# Side-chain requirements for a minibinder against a Paenibacillus sigma factor

The target was a sigma factor from Paenibacillus, possibly a single domain of the protein. Sigma factors direct bacterial RNA polymerase to promoters.

Target sequence: MDVTKEVKRAQKGSRQAFERLIQANKVVMYQVAKTILKRDADCEDAIQEAIIRSFEKIQTLREATYFKTWLLRILINECNQNFPKMTLDRTIKVLTDVIEENRTELFHVITVNPEITMACQ

The site was largely helical and mixed hydrophobic with polar side chains. The starting design, a 69-residue minibinder, met it mainly through the first and third of its three helices.

Starting binder sequence: DEEKLQEADKKIAEIMEKVEKKSGEDRIKYAKEAIAEFIEYVNDLDSDEKSEDIKMLIILLIIYLKNNQ

Here is the predicted structure of the unmutated complex.
């Protein structure tokens, strides 16, 4: 898939191009949502809201090559905003649990860096 | 500001692309360095959304590392 070509088509109003862009990213969207949210139904709701929001905002995307990261930011915002029980504390716990399972040097960087700790609050 | 958010998104995408090109211990080493550099980057950007920018990078790195060990 040529992401730049599809983004420009979607910006010109092609719903088919937008749908192809979303389908190409659904797996990673679900992986992101599951990291933040507990229930599959909540993940599906957040993804659906993110798709709607990204369709509304795609004209604001200035560099087509960053579509994936731009889309995932919209999703993370939906996960944090529309599900209040997923607070900063729960986000920190989920990240801590995943970091401990991978138990590597990355765990040390995240857990002892005050900038990261303050940002997650 | 939408412009600052998209600059952060661009930097995150560049970091993730480089992480994907590395393997084994080099990937972990790069991810650690990238987090530190990104924190400095968003501080210099003076974004109102610094904590969300940093959380986004950390979430994406954790997901990628968990799924591609």
């Amino acid at each position: 898939m040529d992401v730049t070509k599809e983004v420009k088509r979607a910006q010109k109003g092609s719903r088919q191009a937008f749908e192809r862009l979303i389908q190409a990213n659904k797996v990673v969207m679900y992986q992101v949502a599951k990291t933040i949210l507990k229930r599959d139904a909540d993940c599906e709701d957040a993804i659906q809201e993110a798709i709607i929001r990204s369709f509304e905002k795609i004209q604001t995307l200035r560099e087509a090559t960053y579509f994936k990261t731009w889309l995932l930011r919209i999703l993370i915002n939906e996960c944090n905003q529309n599900f209040p029980k997923m607070t900063l504390d729960r986000t920190i716990k989920v990240l801590t649990d995943v970091i401990e399972e991978n138990r590597t040097e990355l765990f040390h960087v995240i857990t002892v860096n005050p900038e990261i700790t303050m940002a997650c609050q | 500001d939408e412009e600052k958010l998209q600059e952060a998104d661009k930097k995150i995408a560049e970091i993730m692309e480089k992480v994907e090109k590395k393997s084994g211990e080099d990937r972990i080493k790069y991810a650690k360095e990238a987090i530190a550099e990104f924190i400095e980057y968003v501080n210099d950007l003076d974004s109102d959304e610094k904590s969300e920018d940093i959380k986004m990078l950390i979430i994406l790195l954790i997901i990628y590392l968990k799924n591609n060990q």

All structures and effects on binding described here were computed, and none was measured. Each mutant of the binder was compared with its parent, the best design up to that point.

## The third helix

The first mutant combined Ile58 to Asp with Lys66 to Asp, and predicted binding was much weaker. Ile58 had rested against the target's Ile110 and Ile116, while Lys66 had grazed its Val98. The mutant could not be placed reliably. Carboxylates probably suited these hydrophobic surroundings poorly, although the two mutations were not separated.

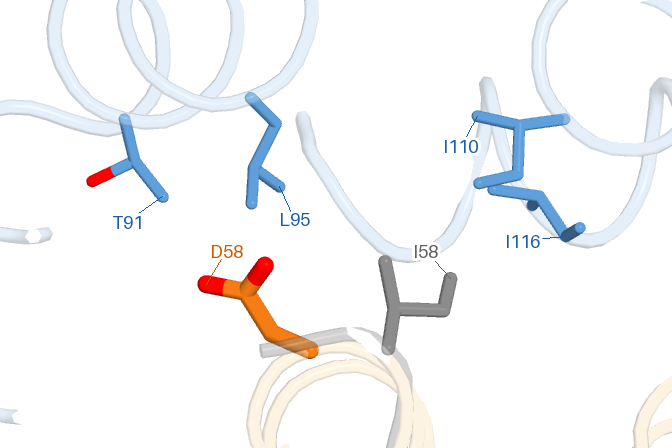
Ile58 to Asp, overlaid on the parent's pose near target Leu95, Ile110 and Ile116, with the old side chain gray, the new one orange and target residues blue. Throughout, dashed lines are the polar contacts of just the one model drawn; only those that persist from model to model count as bonds in the text.

Glu52 to Leu had a large positive predicted effect. The glutamate had only brushed the target's Arg73, Asn77 and Asn80, whereas leucine settled against its Ile76 and Asn77. A branched hydrocarbon presumably covered this surface without the cost of stripping water from a charge. This mutant became the parent.

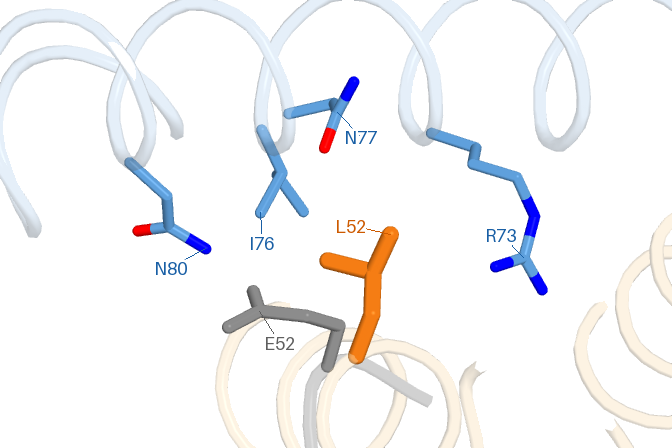
Glu52 to Leu beside target Arg73, Ile76, Asn77 and Asn80.

## The first helix and the surface around target Arg73

With Gln6 to Glu, Leu52 to Met and Asn67 to Glu, the modelled interaction got much weaker. Gln6 had hydrogen-bonded to the backbone of target Thr60 and Arg62 and touched Leu61 and Trp70; glutamate, which lacks the amide's donor group, kept only Arg62. Met52 retained target Ile76 but not Asn77, and Glu67 touched target Gln31 without the former hydrogen bond. The salt bridge from binder Lys10 to target Glu63 also disappeared. Any of these losses could have contributed.

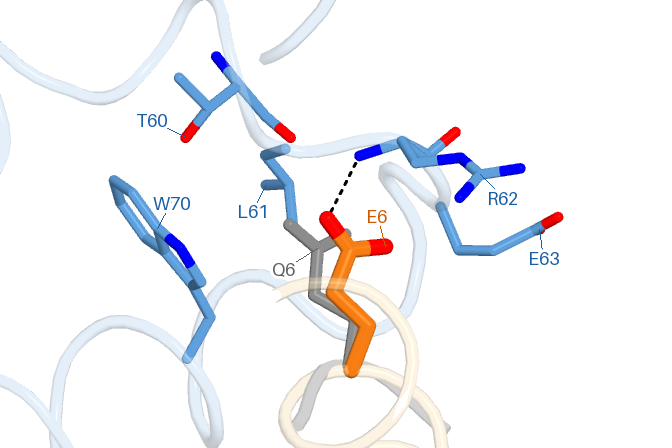
Gln6 to Glu with target Thr60, Leu61, Arg62 and Trp70.

Asp9 to Glu was expected to give a much weaker binder. Aspartate had lain against target Thr69 and formed a salt bridge with target Arg73, but the mutant had no dependable binding mode. Since the charge was unchanged, the extra methylene group probably spoiled a close fit.

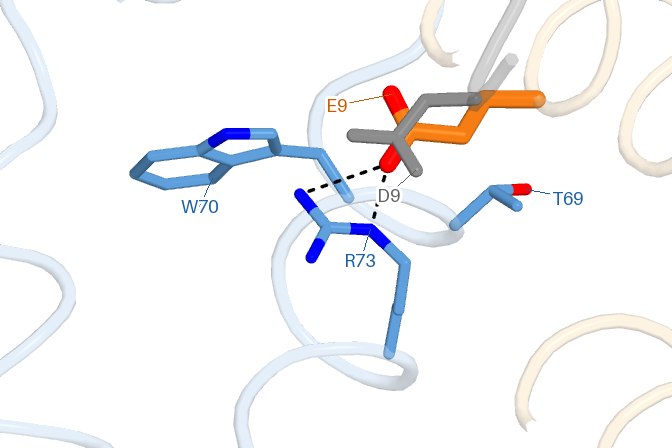
Asp9 to Glu near target Thr69, Trp70 and Arg73.

For Glu2 to Arg, Asp53 to Gly and Ile58 to Met together, the predicted effect was strongly negative. Glu2 had been marginal to the interface, Asp53 had paired with target Arg73, and Ile58 had met target Ile110 and Ile116. The new complex was too uncertain to read. Glycine may have loosened the helix while also removing a salt bridge, but its share could not be isolated.

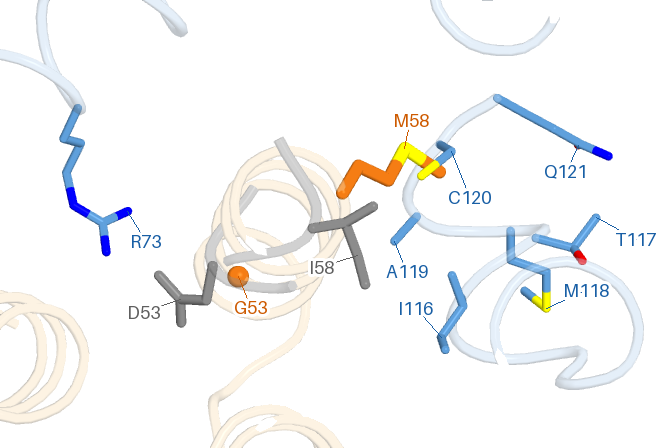
Ile58 to Met and Asp53 to Gly, overlaid on the parent's pose near target Arg73 and Ile116.

Ile12 to Ser left predicted binding much weaker. Isoleucine had contacted target Thr69, and with serine no trustworthy arrangement emerged. That contact hardly explained so large an effect; the hydrophobic side chain may also have supported the binder's own fold.

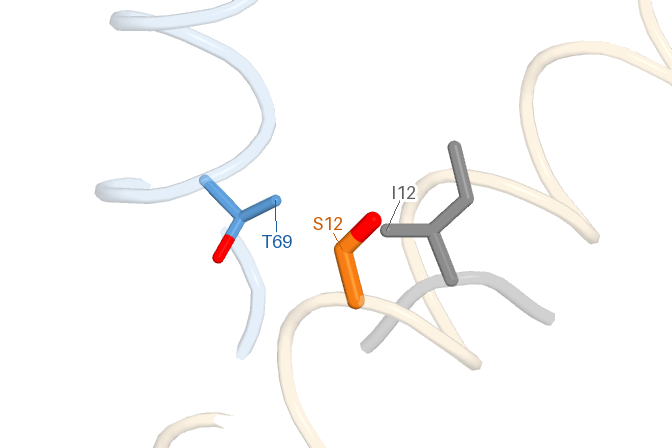
Ile12 to Ser beside target Thr69.

## The third helix and target Leu88 to Val98

A mutant carrying Ser51 to Thr, Asp53 to Ser and Ile58 to Ala was expected to be a stronger binder. Position 51 moved from target Ala119 to Leu88, which binder Ile54 also reached. Ser53 replaced the salt bridge to target Arg73 with a hydrogen bond. Ala58 gave up target Ile110 and Ile116 and sat lightly against Thr91, Ile92 and Leu95, while binder Ile12 lost target Thr69. The gain seemed to reflect a rearranged interface, and all three mutations were carried forward.

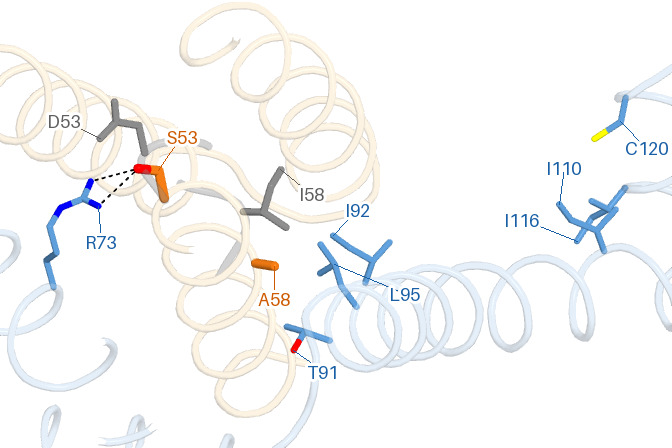
Ile58 to Ala and Asp53 to Ser with target Arg73, Thr91, Leu95, Ile110 and Ile116.

Glu14 to Arg, Leu52 to Asn and Ile62 to Arg together weakened the modelled interaction. Arg14 gained a hydrogen bond to target Tyr66, and Asn52 bonded to target Asn77 and Asn80 while still touching Ile76. Arg62 kept target Val94 but exchanged Leu95 for Val98. The new hydrogen bonds apparently did not repay the loss of hydrophobic side chains.

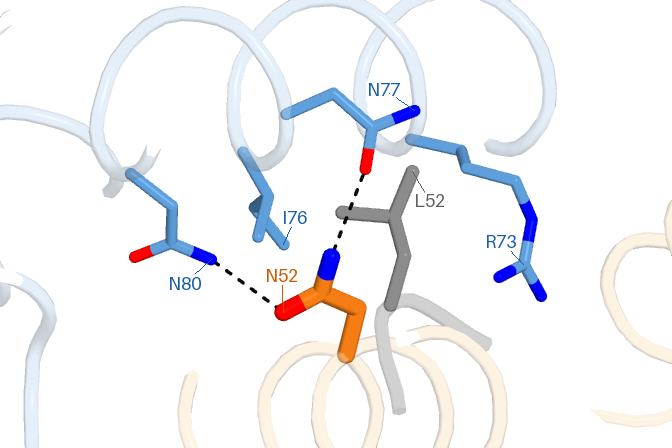
Leu52 to Asn among target Arg73, Ile76, Asn77 and Asn80.

Lys55 to Gln with Ala58 to Ile made little difference to predicted binding. Gln55 kept the hydrogen bond to target Asn80 but traded Met86, Leu88 and Thr91 for Ala119. Ile58 returned to target Ile110 and Ile116, and binder Thr51 and Ile54 left target Leu88. One set of contacts seemed to substitute for another, and the parent was retained.

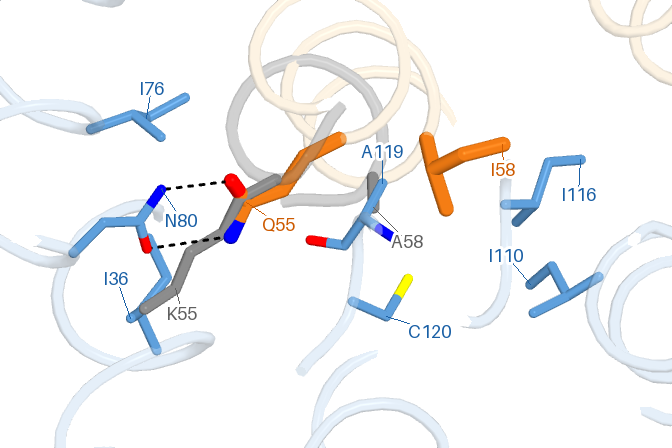
Lys55 to Gln and Ala58 to Ile near target Asn80, Ile110, Ile116 and Ala119.

When Lys55 to Gln was paired with Ile59 to Thr, the predicted effect was again neutral. Gln55 held only target Asn80, and Thr59 kept target Val32 and Thr35 but not Ile36. A new salt bridge from binder Glu2 to target Arg73 may have offset these losses. Neither mutation was kept.

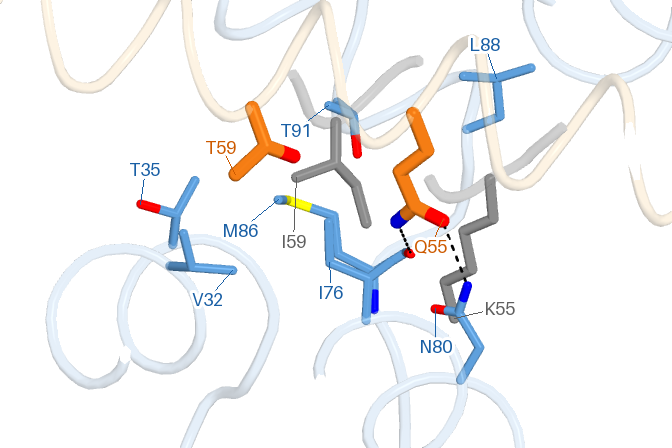
Lys55 to Gln and Ile59 to Thr with target Val32, Thr35, Asn80 and Leu88.

The combination of Glu25 to Arg and Leu65 to Pro was expected to bind far more weakly. Glu25 had skimmed target Leu106 and Leu65 had covered target Val98, but neither replacement made lasting contact. The binder shifted, losing links to target Arg73, Met86 and Leu88. Proline, which cannot donate a backbone hydrogen bond, plausibly distorted the third helix, although it was not tested alone.

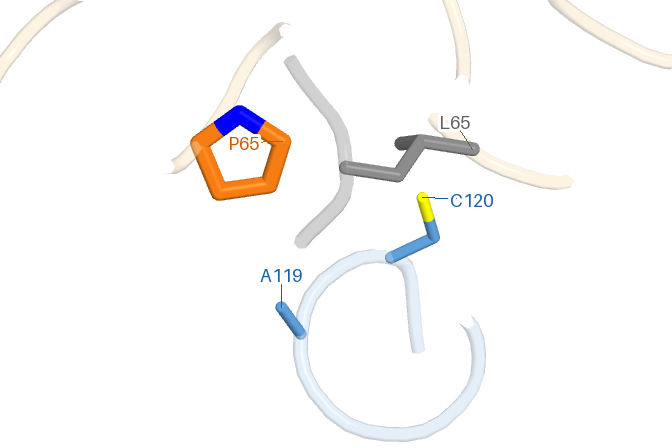
Leu65 to Pro near target Ala119 and Cys120, with the parent binder overlaid on the new pose.

Thr51 to Gln left the modelled interaction essentially unchanged. Both side chains leaned on target Leu88, suggesting that this position tolerated neutral polar residues of different lengths. Threonine was retained.

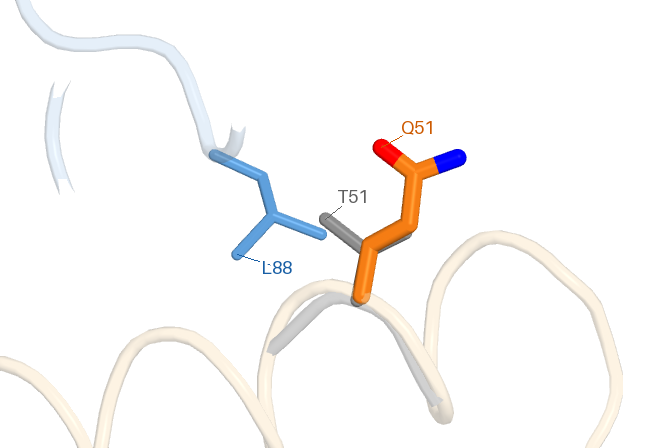
Thr51 to Gln beside target Leu88.

## The middle of the third helix

Predicted binding was stronger with Ser53 to Met and Ile59 to Thr. Methionine lay against target Arg73 in place of serine's hydrogen bond, and binder Glu2 formed a salt bridge to the same arginine. Thr59 preserved the contacts with target Val32, Thr35 and Ile36, and binder Ile35 reached target Leu95. Methionine may have suited the aliphatic stem of the arginine, but the gain belonged to the pair. This mutant became the parent.

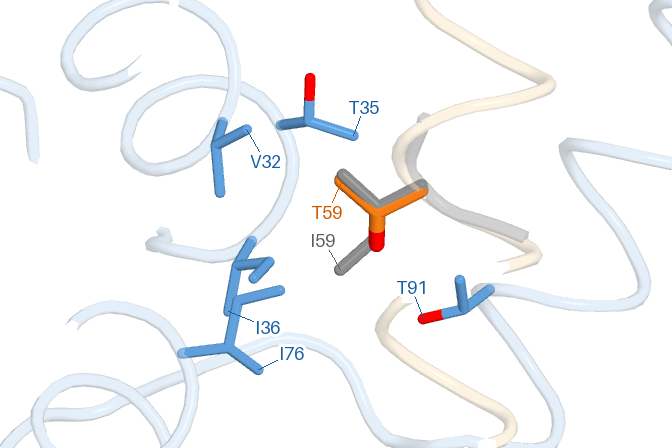
Ile59 to Thr facing target Val32, Thr35 and Ile36.

Leu52 to Ile had no appreciable predicted effect. Isoleucine kept target Arg73 and Asn77 but lost Ile76, while binder Lys55 gained target Ile36 and Leu88. Branched hydrophobic character therefore seemed more important at position 52 than the Ile76 contact itself. Leucine stayed.

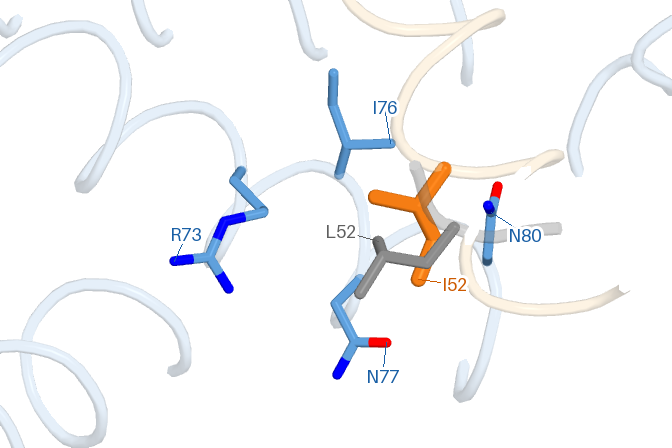
Leu52 to Ile with target Arg73, Ile76 and Asn77.

Lys10 to Glu, Ala58 to Ile and Ile63 to Leu together had a strongly negative predicted effect. Glu10 still touched target Tyr66 and formed a salt bridge with target Arg62, but also approached the like-charged Glu63. Ile58 reached target Ile116, and Leu63 preserved the contacts with target Gln31 and Val32. Binder Asp9 lost its hold on target Thr69, which may have mattered, although the contacts did not single out a cause.

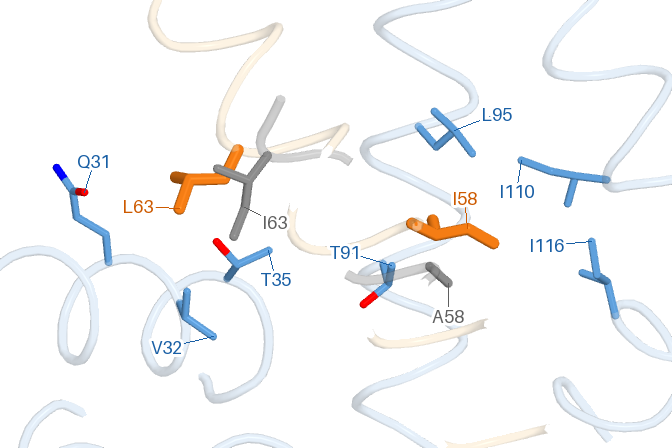
Ile63 to Leu and Ala58 to Ile near target Gln31, Val32, Leu95 and Ile116.

Ala58 to Ser weakened predicted binding. Both residues made only glancing contact with target Thr91, Ile92 and Leu95, but binder Ile35 lost target Leu95. A hydroxyl was probably unwelcome in this mostly nonpolar space, and serine also favors helices less than alanine does.

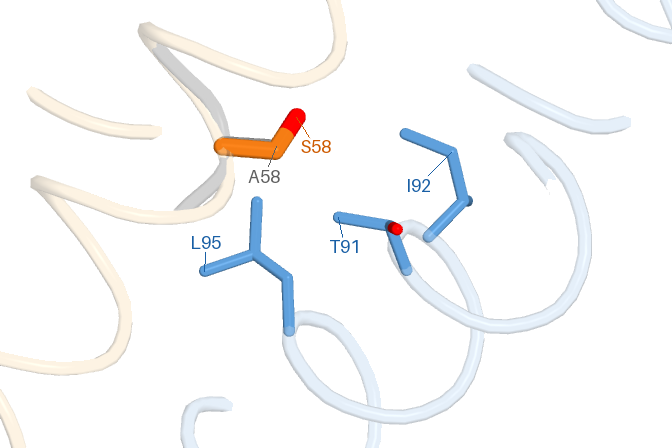
Ala58 to Ser near target Thr91, Ile92 and Leu95, with the parent binder overlaid on the new pose.

## The interface as a whole

The best design carried Ser51 to Thr, Glu52 to Leu, Asp53 to Met, Ile58 to Ala and Ile59 to Thr, all in the third helix. It was expected to be a much stronger binder than the starting design, and its interface was modelled with confidence.

Final binder sequence: DEEKLQEADKKIAEIMEKVEKKSGEDRIKYAKEAIAEFIEYVNDLDSDEKTLMIKMLATLLIIYLKNNQ

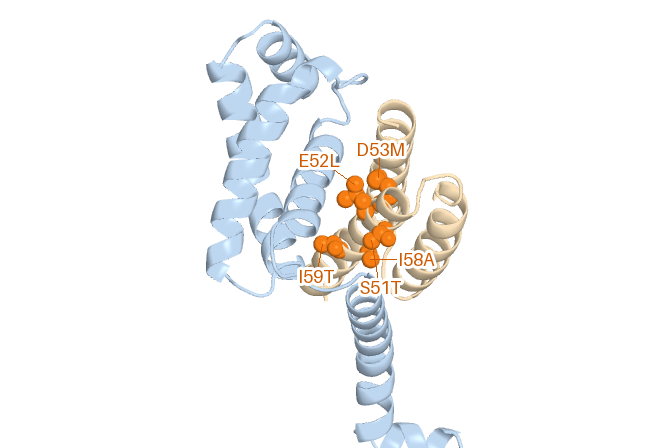
The final complex, with the target pale blue, the binder pale orange and side chains that differ from the start shown as orange spheres.

On the binder's first helix, the predictions favored a short carboxylate at position 9 against target Thr69 and Arg73, and hydrophobic isoleucine at position 12. Gln6, bonded to the target backbone, accompanied every improvement. On the third helix, they favored leucine or isoleucine at position 52, near target Arg73 and Asn77, and alanine over serine at position 58. Met53 and Thr59 were favored as a pair, while positions 51 and 55 accepted glutamine. Binder Met56, Leu61, Ile62, Ile63 and Leu65 supplied further hydrophobic contact, notably to target Val32, Ile76, Leu95 and Val98, although their individual contributions were not established.

The predictions argued against lengthening binder Asp9, returning a carboxylate to position 52, or placing serine at positions 12 and 58. Less directly, from combined mutations, they discouraged charges facing the target's hydrophobic stretch from Val94 to Val98, and glycine or proline within the binder's third helix.